A nanobody against an amidophosphoribosyltransferase: worked problems at the interface

One arginine stands out on this target, a positive charge beside a surface built largely of leucines and prolines. The target is an amidophosphoribosyltransferase from an unclassified planctomycetotal bacterium, and the sequence shown may be only one domain of it.

Target sequence: MASFLPDGSVCPACRHRPPPWERATVLGDYRSQPVLREWILPLKHGGRRDLAEVLGRALAHRIPEARLPAPDSTPGEQRTLLVPVPLHPWRRLERGHDQARLLALALSLASGIPFQALLRRTRDTPPQGEPWAPPRARNVRDAFTLAHGPWKALGNALSPPPLAGRTVLLVDDVITSGTTAAACTKCLLRAGAERVELLALARAGA
Starting nanobody, the first template: DVQLQASGGGSVQAGGSLRLSCVASQNILRFSVMGWYRQVPGSQRERVALIGDGLTAYAGSVEGRFTISRDNAKNSIYLQMNNLKPEDSAVYYCRATNYDIYWGQGTQVTVSS

Predicted starting complex, target first:
């Protein structure tokens, strides 16, 4: 269960099992704040770009100034990167939109922080009936990997862009148990990110 | 190596129009966000207009007068500036981002009353 207070601090119950991310920032609590829920639902189900812009601007005000690029930053000076939690490919085909990606883009436009859809889910089409396929419970922690982005298309003999020294701001619309956020965070840390922090519109408790 | 070439600046009377262009040396599909900033001497660069996949954002002072657009085939973004005012006078910079932030050279816009 992701047990974060609105100010981003870790609640007492989570101190014994700390999450892999450094901090989490939300606008509020999904269950106890019905007005916030009424804004998030159309974004989740209707792909409302105007709501993503408004909510993204509000969430961007919560980003610490130290994470914002200087007005004249050059390559290599910006150490922060916005990365959305990936939508499952089947849900993308069903809905035609990706709310976490849209929110991350809105955050990028509002804050000036670079944005990359760097993560993908690894279990889109598992081989059917293969006896060597790992059990589903064992694979939950490895459900994400880095997407082969533009650097692969330009000549995949080149290394992917380095995450070393970078802070990743991982973006989702609502954090529930934190299981997805933890898996994404561990993937990013294994890929070399110096630290991962969460940004979301709301938490929803267990 | 990313190079951004901005052009289209110049002098114009208040109420006039200009169109800025920015051509990238690489395929602009590699950038998640592109756009325009401007700077008056002695001030920090300020956001004017940004474009990403499916979203645009404008500074309040230019909304309704400026339009950002993207032409992937020409590896370019544009800023159409209508109803120009003297306070729009500045050096305009093209900006693109992926993992890092890249700037073009500025192009001067001067609006006389």
């Amino acid at each position: 269960m992701a047990s974060f207070l609105p100010d981003g601090s870790v609640c007492p119950a989570c101190r014994h099992r700390p999450p892999p991310w450094e901090r989490a920032t939300v606008l509020g609590d999904y269950r106890s704040q019905p007005v916030l829920r009424e804004w998030i639902l159309p974004l989740k189900h209707g792909g409302r770009r105007d709501l993503a812009e408004v909510l993204g601007r509000a969430l961007a005000h919560r980003i610490p100034e130290a994470r914002l690029p200087a007005p004249d930053s050059t390559p290599g000076e910006q150490r922060t990167l916005l990365v959305p939690v990936p939508l499952h490919p089947w849900r993308r085909l069903e809905r035609g939109h990706d709310q976490a990606r849209l929110l991350a883009l809105a955050l990028s436009l509002a804050s000036g922080i670079p944005f990359q859809a760097l993560l993908r889910r690894t279990r889109d089409t598992p081989p059917q009936g293969e006896p060597w396929a790992p059990p589903r419970a064992r694979n939950v922690r490895d459900a994400f990997t880095l997407a082969h982005g533009p650097w692969k298309a330009l000549g995949n003999a080149l290394s992917p862009p380095p995450l070393a020294g970078r802070t990743v701001l991982l973006v989702d619309d609502v954090i529930t148990s934190g299981t997805t956020a933890a898996a994404c965070t561990k993937c990013l840390l294994r890929a070399g990110a110096e630290r991962v922090e969460l940004l979301a519109l709301a938490r929803a408790g267990a | 190596d990313v190079q951004l070439q901005a052009s289209g600046g110049g002098s114009v009377q208040a109420g006039g129009s200009l169109r800025l262009s920015c051509v990238a040396s690489q395929n602009i599909l590699r950038f998640s966000v592109m756009g325009w900033y401007r700077q008056v001497p002695g001030s920090q660069r300020e956001r004017v207009a940004l474009i990403g996949d499916g979203l645009t954002a404008y500074a309040g002072s230019v909304e309704g007068r400026f339009t950002i657009s993207r032409d992937n085939a020409k590896n370019s973004i544009y800023l159409q500036m209508n109803n120009l005012k003297p306070e729009d006078s500045a050096v305009y910079y093209c900006r693109a981002t992926n993992y890092d932030i890249y700037w073009g050279q500025g192009t001067q816009v001067t609006v006389s009353s």

Residues are numbered sequentially along each chain, not by an antibody scheme. The arginine is target R166, on a strand near L81. Around it lie proline-rich loops (P69 to Q78, and G112 to L118) and helices carrying R49, E53, R101, L105 and L109. In the starting model, binder D100 in CDR3 forms a salt bridge with R166, while binder L55 in CDR2 sits among the helix leucines. The structures are modelled, and each effect on binding is a computed judgement from how a structure prediction model rates the interface; nothing here is measured. Each candidate is compared with the template, the best design so far.

1. Problem: The replacement is L to Y at position 55, in CDR2. L55 touches target R49, L102, L105, A106 and L109. Does the candidate retain less affinity for the target than the template? Solution: Yes, far less, by prediction. The model settles on no reliable placement for Y55, so its new contacts cannot be read. A likely reason is size: a bulky ring may not fit where a compact leucine does. The template is unchanged.

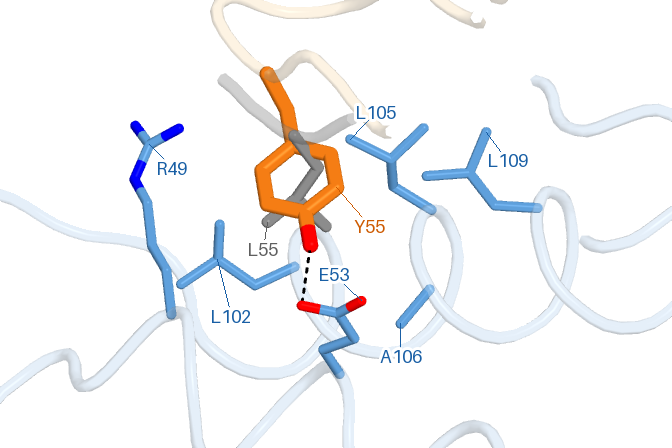
Close-up of L55Y, with the old side chain gray, the new one orange and target residues R49, E53, L102, L105, A106 and L109 blue. The close-ups each come from a single predicted structure, whose polar contacts are dashed; a bond that most other predictions lack is treated as absent in the text.

2. Problem: Position 99, in CDR3, changes from Y to K. Y99 lies against target L81 and R166, and its backbone hydrogen-bonds to R166. Would you expect this to help the binder engage the target? Solution: No, it is predicted to hinder engagement severely. No trustworthy pose emerges for K99. Perhaps a charged chain is a poor substitute for an aromatic ring beside nonpolar L81. The template stands.

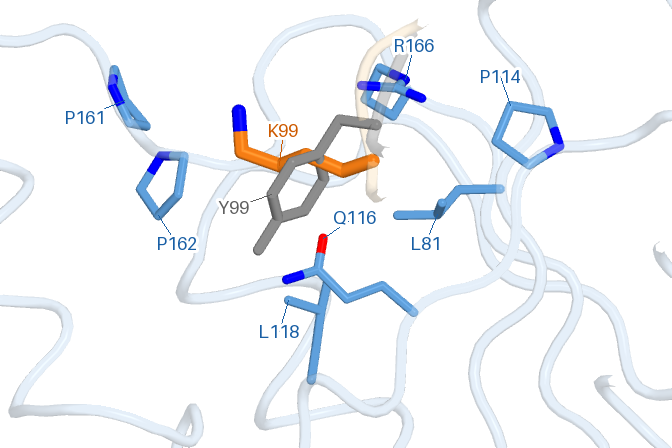
Close-up of Y99K with target residues L81, P114, Q116, L118, P161, P162 and R166.

3. Problem: Two replacements come together: L to Y at position 50 in CDR2, and D to P at position 100 in CDR3. L50 touches target L109; D100 meets P75 and forms the salt bridge with R166. What would you expect the pair to do to the strength of binding, if anything? Solution: Probably weaken it greatly, by prediction. Neither new residue is placed with confidence. Proline has no charge with which to keep the salt bridge, a plausible part of the loss, but the pair alone cannot divide the blame. The template is unchanged.

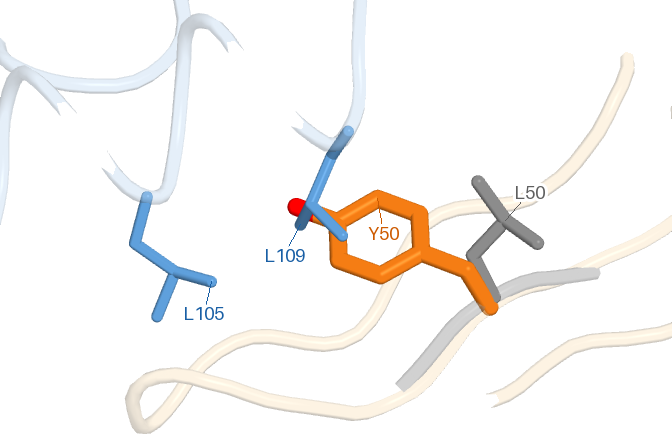
Close-up of L50Y, laid onto the earlier design's pose, with target residues L105 and L109.

4. Problem: This candidate combines L to T at position 29 in CDR1 with D to E at position 53 in CDR2. L29 has no steady contact with the target, and D53 only grazes target R101 and L105. What is the net effect on binding? Solution: A net gain, by prediction. T29 still makes no steady contact. E53 forms a salt bridge with target R101, rests against L105 and hydrogen-bonds through its backbone to R49, while L55 loses A106. The longer acidic chain probably reaches the target better, though the two edits are not yet separated. Both T29 and E53 enter the template.

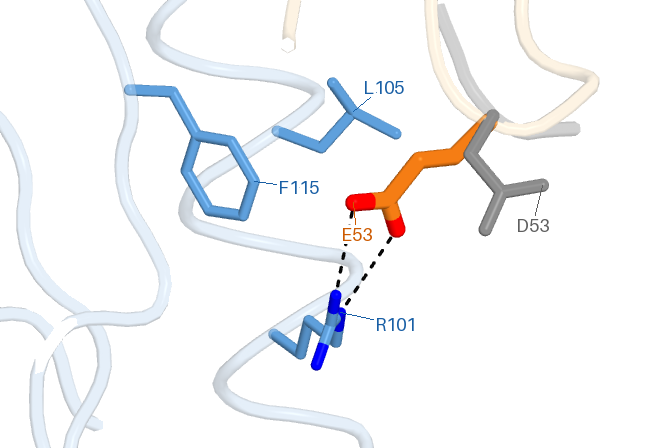
Close-up of D53E with target residues R101, L105 and F115.

5. Problem: Y becomes L at position 58 in CDR2, and Y becomes D at position 102 in CDR3. Y58 has no steady target contact; Y102 lies against target P75. True or false: the pair would cost the binder some of its binding. Solution: True; a large loss is predicted. Neither new side chain has a dependable placement. Losing an aromatic ring beside a proline may matter, but the edits arrive together and the cause stays open. The template is kept.

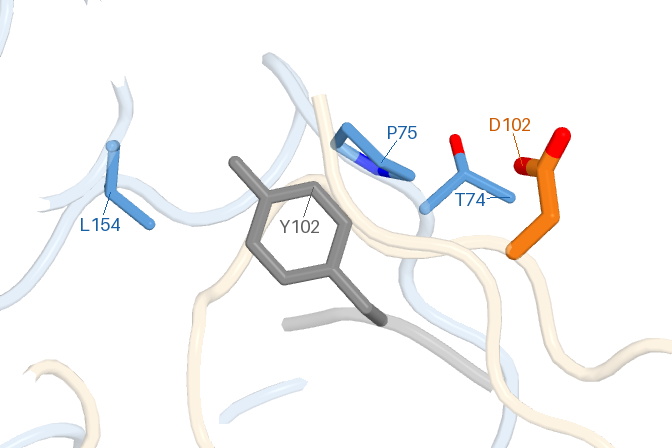
Close-up of Y102D, laid onto the earlier design's pose, with target residues T74, P75 and L154.

6. Problem: At position 101, in CDR3, I gives way to T. I101 nestles against target P69 and Q78. Does this weaken the interaction between the binder and the target? Solution: Yes, it is predicted to weaken it greatly. T101 has no reliable pose. Threonine is smaller and more polar than isoleucine, so lost nonpolar surface is a reasonable suspect. The template does not change.

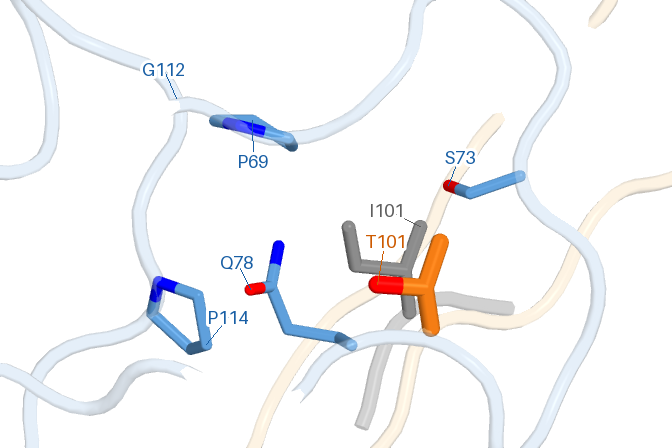
Close-up of I101T with target residues P69, S73, Q78, G112 and P114.

7. Problem: N becomes D at position 98, in CDR3. N98 rests against target L154. Does the candidate hold less affinity than the template? Solution: No, it is predicted to hold more. D98 gives up L154 and gains a hydrogen bond from its backbone to target Q116. That new bond may help, but since the side chain does not make it, the contacts do not show what the added charge contributes. D98 joins the template.

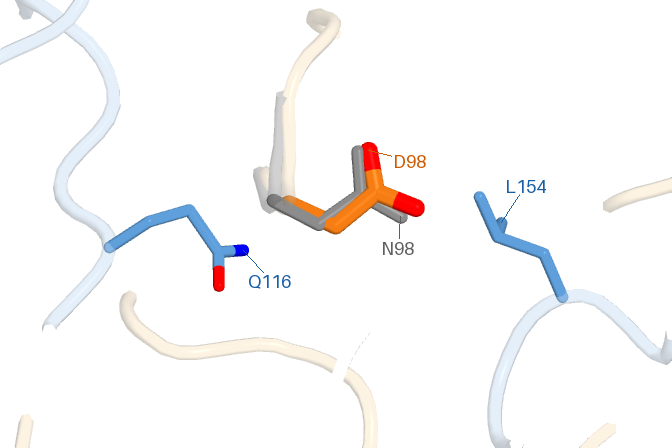
Close-up of N98D with target residues Q116 and L154.

8. Problem: Position 53, in CDR2, goes from E to D, with nothing else altered. E53 bridges to target R101, touches L105 and hydrogen-bonds through its backbone to R49. Would this help the binder engage the target? Solution: No, it should hinder engagement, by prediction. D53 keeps the salt bridge but loses the other two contacts, although binder R47 gains a hydrogen bond to the backbone of L109. The shorter chain likely gives up reach, not charge. This isolates position 53 and supports glutamate's share in the earlier gain. E53 stays.

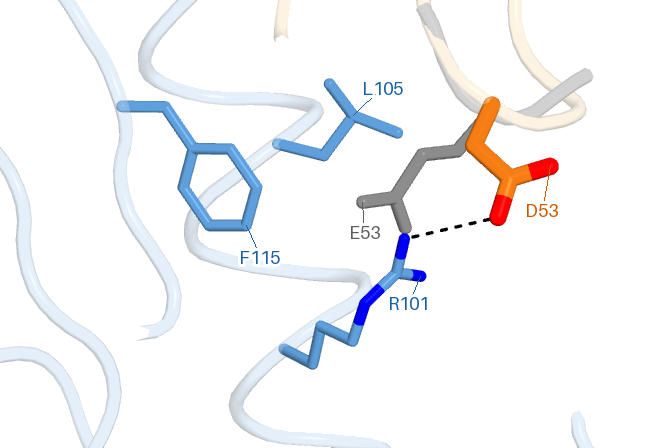
Close-up of E53D with target residues R101, L105 and F115.

9. Problem: L to Y at position 50, in CDR2, now comes alone. L50 touches target L109. What would you expect it to do to the strength of binding, if anything? Solution: Probably weaken it, by prediction. Y50 still touches L109, but binder A57 loses its own contact there. The larger side chain may be crowding its neighbor. L50 stays.

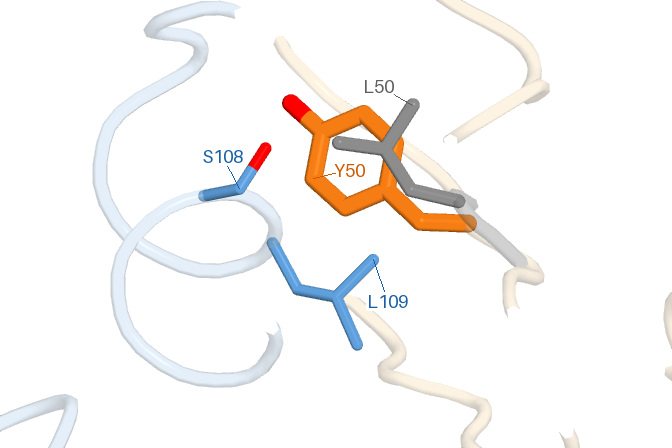
Close-up of L50Y with target residues S108 and L109.

10. Problem: Y becomes D at position 99, in CDR3. In the current template Y99 touches target L81, Q116, L118, P150 and P162, with its backbone hydrogen-bonded to R166. What is the net effect on binding? Solution: A large net loss, by prediction. D99 finds no confident placement. Like lysine here, aspartate puts a charge among mostly nonpolar neighbors, which probably suits them badly. Y99 stays.

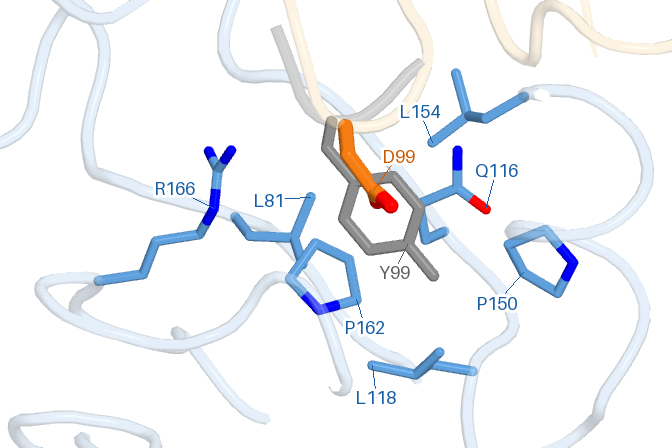
Close-up of Y99D, laid onto the earlier design's pose, with target residues L81, Q116, L118, P150, L154, P162 and R166.

11. Problem: T becomes N at position 56 in CDR2, and I becomes Y at position 101 in CDR3. T56 only brushes target E53 and L109; I101 touches P69 and Q78. True or false: this pair would cost the binder some of its binding. Solution: True, and the predicted loss is large. Neither new residue can be placed reliably. Tyrosine may be too bulky for isoleucine's spot, but T56N could share the blame. The template is unchanged.

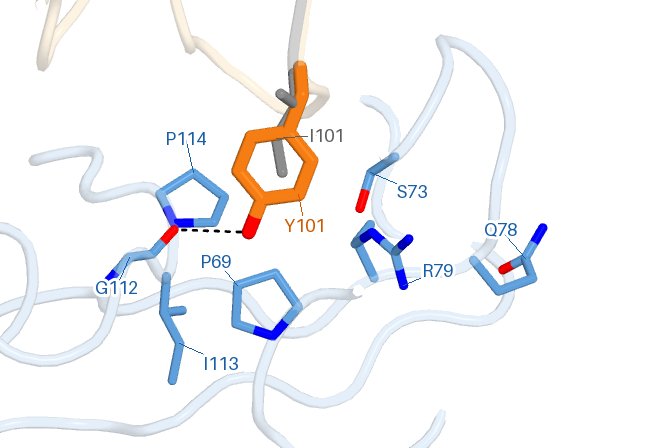
Close-up of I101Y with target residues P69, S73, Q78, R79, G112, I113 and P114.

12. Problem: Two CDR1 residues change: R to M at position 30 and V to F at position 33. R30 has no steady target contact in this template, while V33 touches target L109. Does the pair weaken the interaction? Solution: Yes, greatly, by prediction. Neither M30 nor F33 has a trustworthy pose. Phenylalanine's extra bulk is one possible cause, but nothing separates the two edits. The template remains as it was.

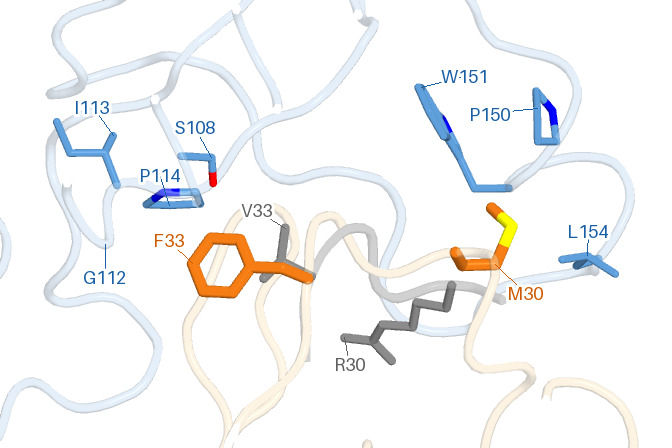
Close-up of V33F and R30M with target residues S108, G112, I113, P114, P150, W151 and L154.

13. Problem: Y becomes F at position 102, in CDR3. Y102 lies against target P75. Does the candidate retain less affinity than the template? Solution: No, it is predicted to retain about the same. F102 keeps the contact with P75, so the ring probably matters more than the hydroxyl. With no gain, Y102 stays.

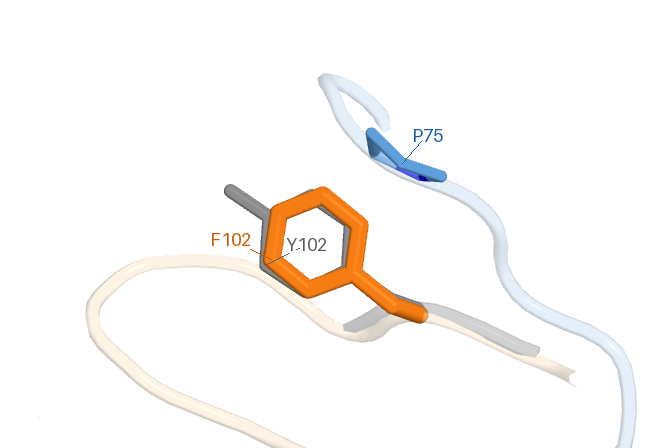
Close-up of Y102F with target residue P75.

14. Problem: A becomes S at position 57, in CDR2. A57 touches target L109. Would you expect this to help the binder engage the target? Solution: Yes, it is predicted to help. S57 touches the same leucine, and the contacts do not explain the gain. S57 enters the template.

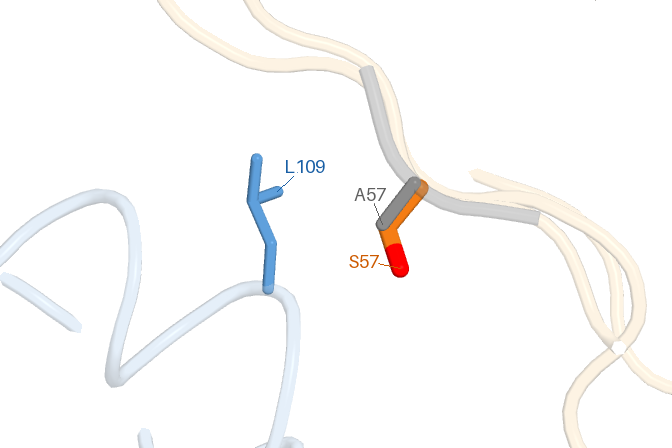
Close-up of A57S with target residue L109.

15. Problem: G becomes S at position 52 in CDR2, and Y becomes I at position 99 in CDR3. G52 barely reaches target L105 and L109; Y99 touches L81, Q116, L118, P161 and P162, and its backbone bonds to R166. What would you expect of binding strength? Solution: Probably a weakening, by prediction. S52 now rests against L105. I99 keeps the backbone bond and touches L81, Q116, P162 and R166, but no longer L118 or P161. Binder I101 gains P114, while D98 loses its backbone bond to Q116. Isoleucine offers no aromatic ring, a possible reason, though G52S is not ruled out. The template stands.

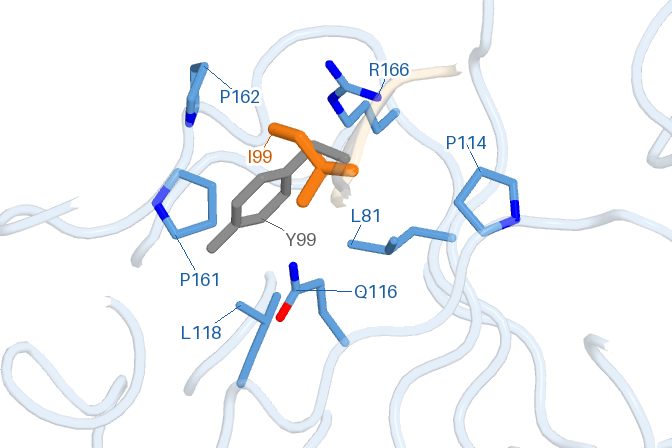
Close-up of Y99I with target residues L81, P114, Q116, L118, P161, P162 and R166.

16. Problem: L becomes G at position 50, in CDR2. L50 touches target L109. What is the net effect on binding? Solution: Essentially none, by prediction. G50 hardly meets L109. Binder E53 loses its bond to R49 and its contact with L105, and R45 loses D72; in exchange R47 bonds to the backbone of L109, L55 reaches A106 and S57 bonds to target E53. These gains and losses may offset each other. L50 stays.

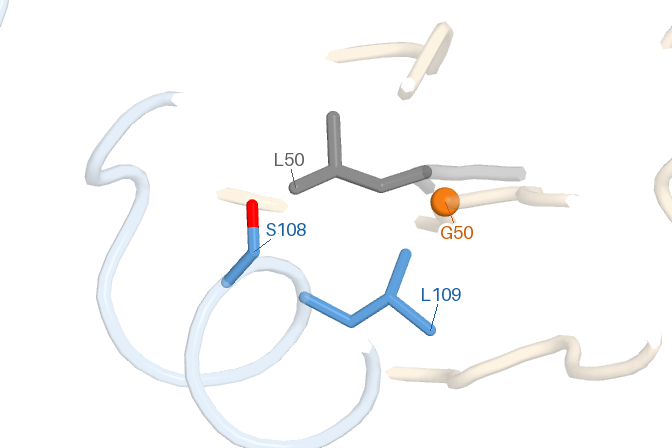
Close-up of L50G with target residues S108 and L109.

17. Problem: S becomes G at position 57, in CDR2. S57 touches target L109. True or false: this would cost the binder some of its binding. Solution: False; binding is predicted to be retained at about the same level. G57 scarcely meets L109, while binder R95 gains contact with G112. Serine's side chain therefore seems dispensable here. S57 stays.

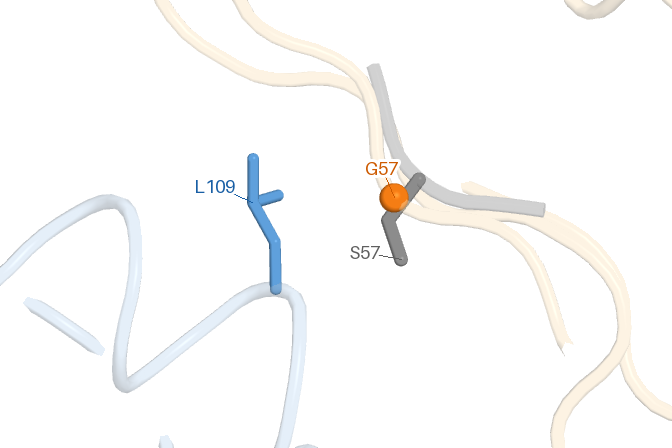
Close-up of S57G with target residue L109.

The best design is the template carrying L29T, D53E, N98D and A57S, predicted to bind far better than the starting nanobody.

Final nanobody: DVQLQASGGGSVQAGGSLRLSCVASQNITRFSVMGWYRQVPGSQRERVALIGEGLTSYAGSVEGRFTISRDNAKNSIYLQMNNLKPEDSAVYYCRATDYDIYWGQGTQVTVSS

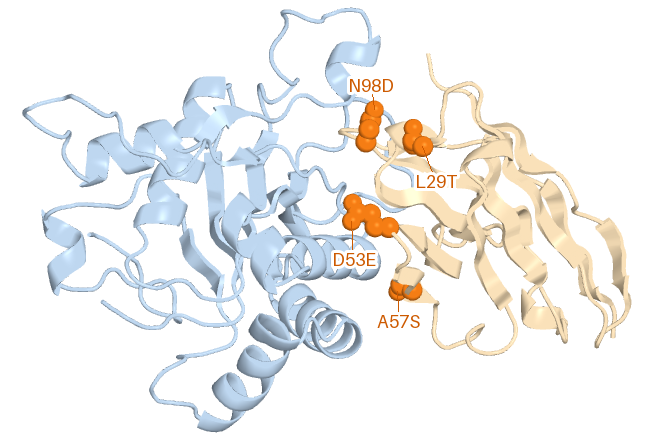
The whole final complex, target pale blue and binder pale orange, with the side chains that differ from the start as orange spheres.

What this target wants from a binder, as far as the predictions go, is a nonpolar and aromatic CDR3 with acids at chosen points. They favor tyrosine at position 99, among L81, Q116, L118 and the prolines: lysine and aspartate both fare far worse, and isoleucine fares worse in a pair with G52S. They favor isoleucine at 101 against P69 and Q78, where threonine fails alone and tyrosine fails alongside T56N. At 102, beside P75, either tyrosine or phenylalanine serves; aspartate fails, but only in company with Y58L. Aspartate is favored over asparagine at 98, for reasons the contacts leave unclear. D100 is worth keeping for its salt bridge with R166, although its loss was tried only together with L50Y.

On the helical side, the predictions favor glutamate at 53, long enough to pair with R101 and also meet L105, and leucine at 55 rather than tyrosine. Position 50 accepts leucine or glycine but not tyrosine, and position 57 does well with serine or glycine. The things to avoid are charge at 99, added bulk at 50 or 55, and a shortened acid at 53. Positions 30 and 33 were changed only as a pair, so their separate needs remain open.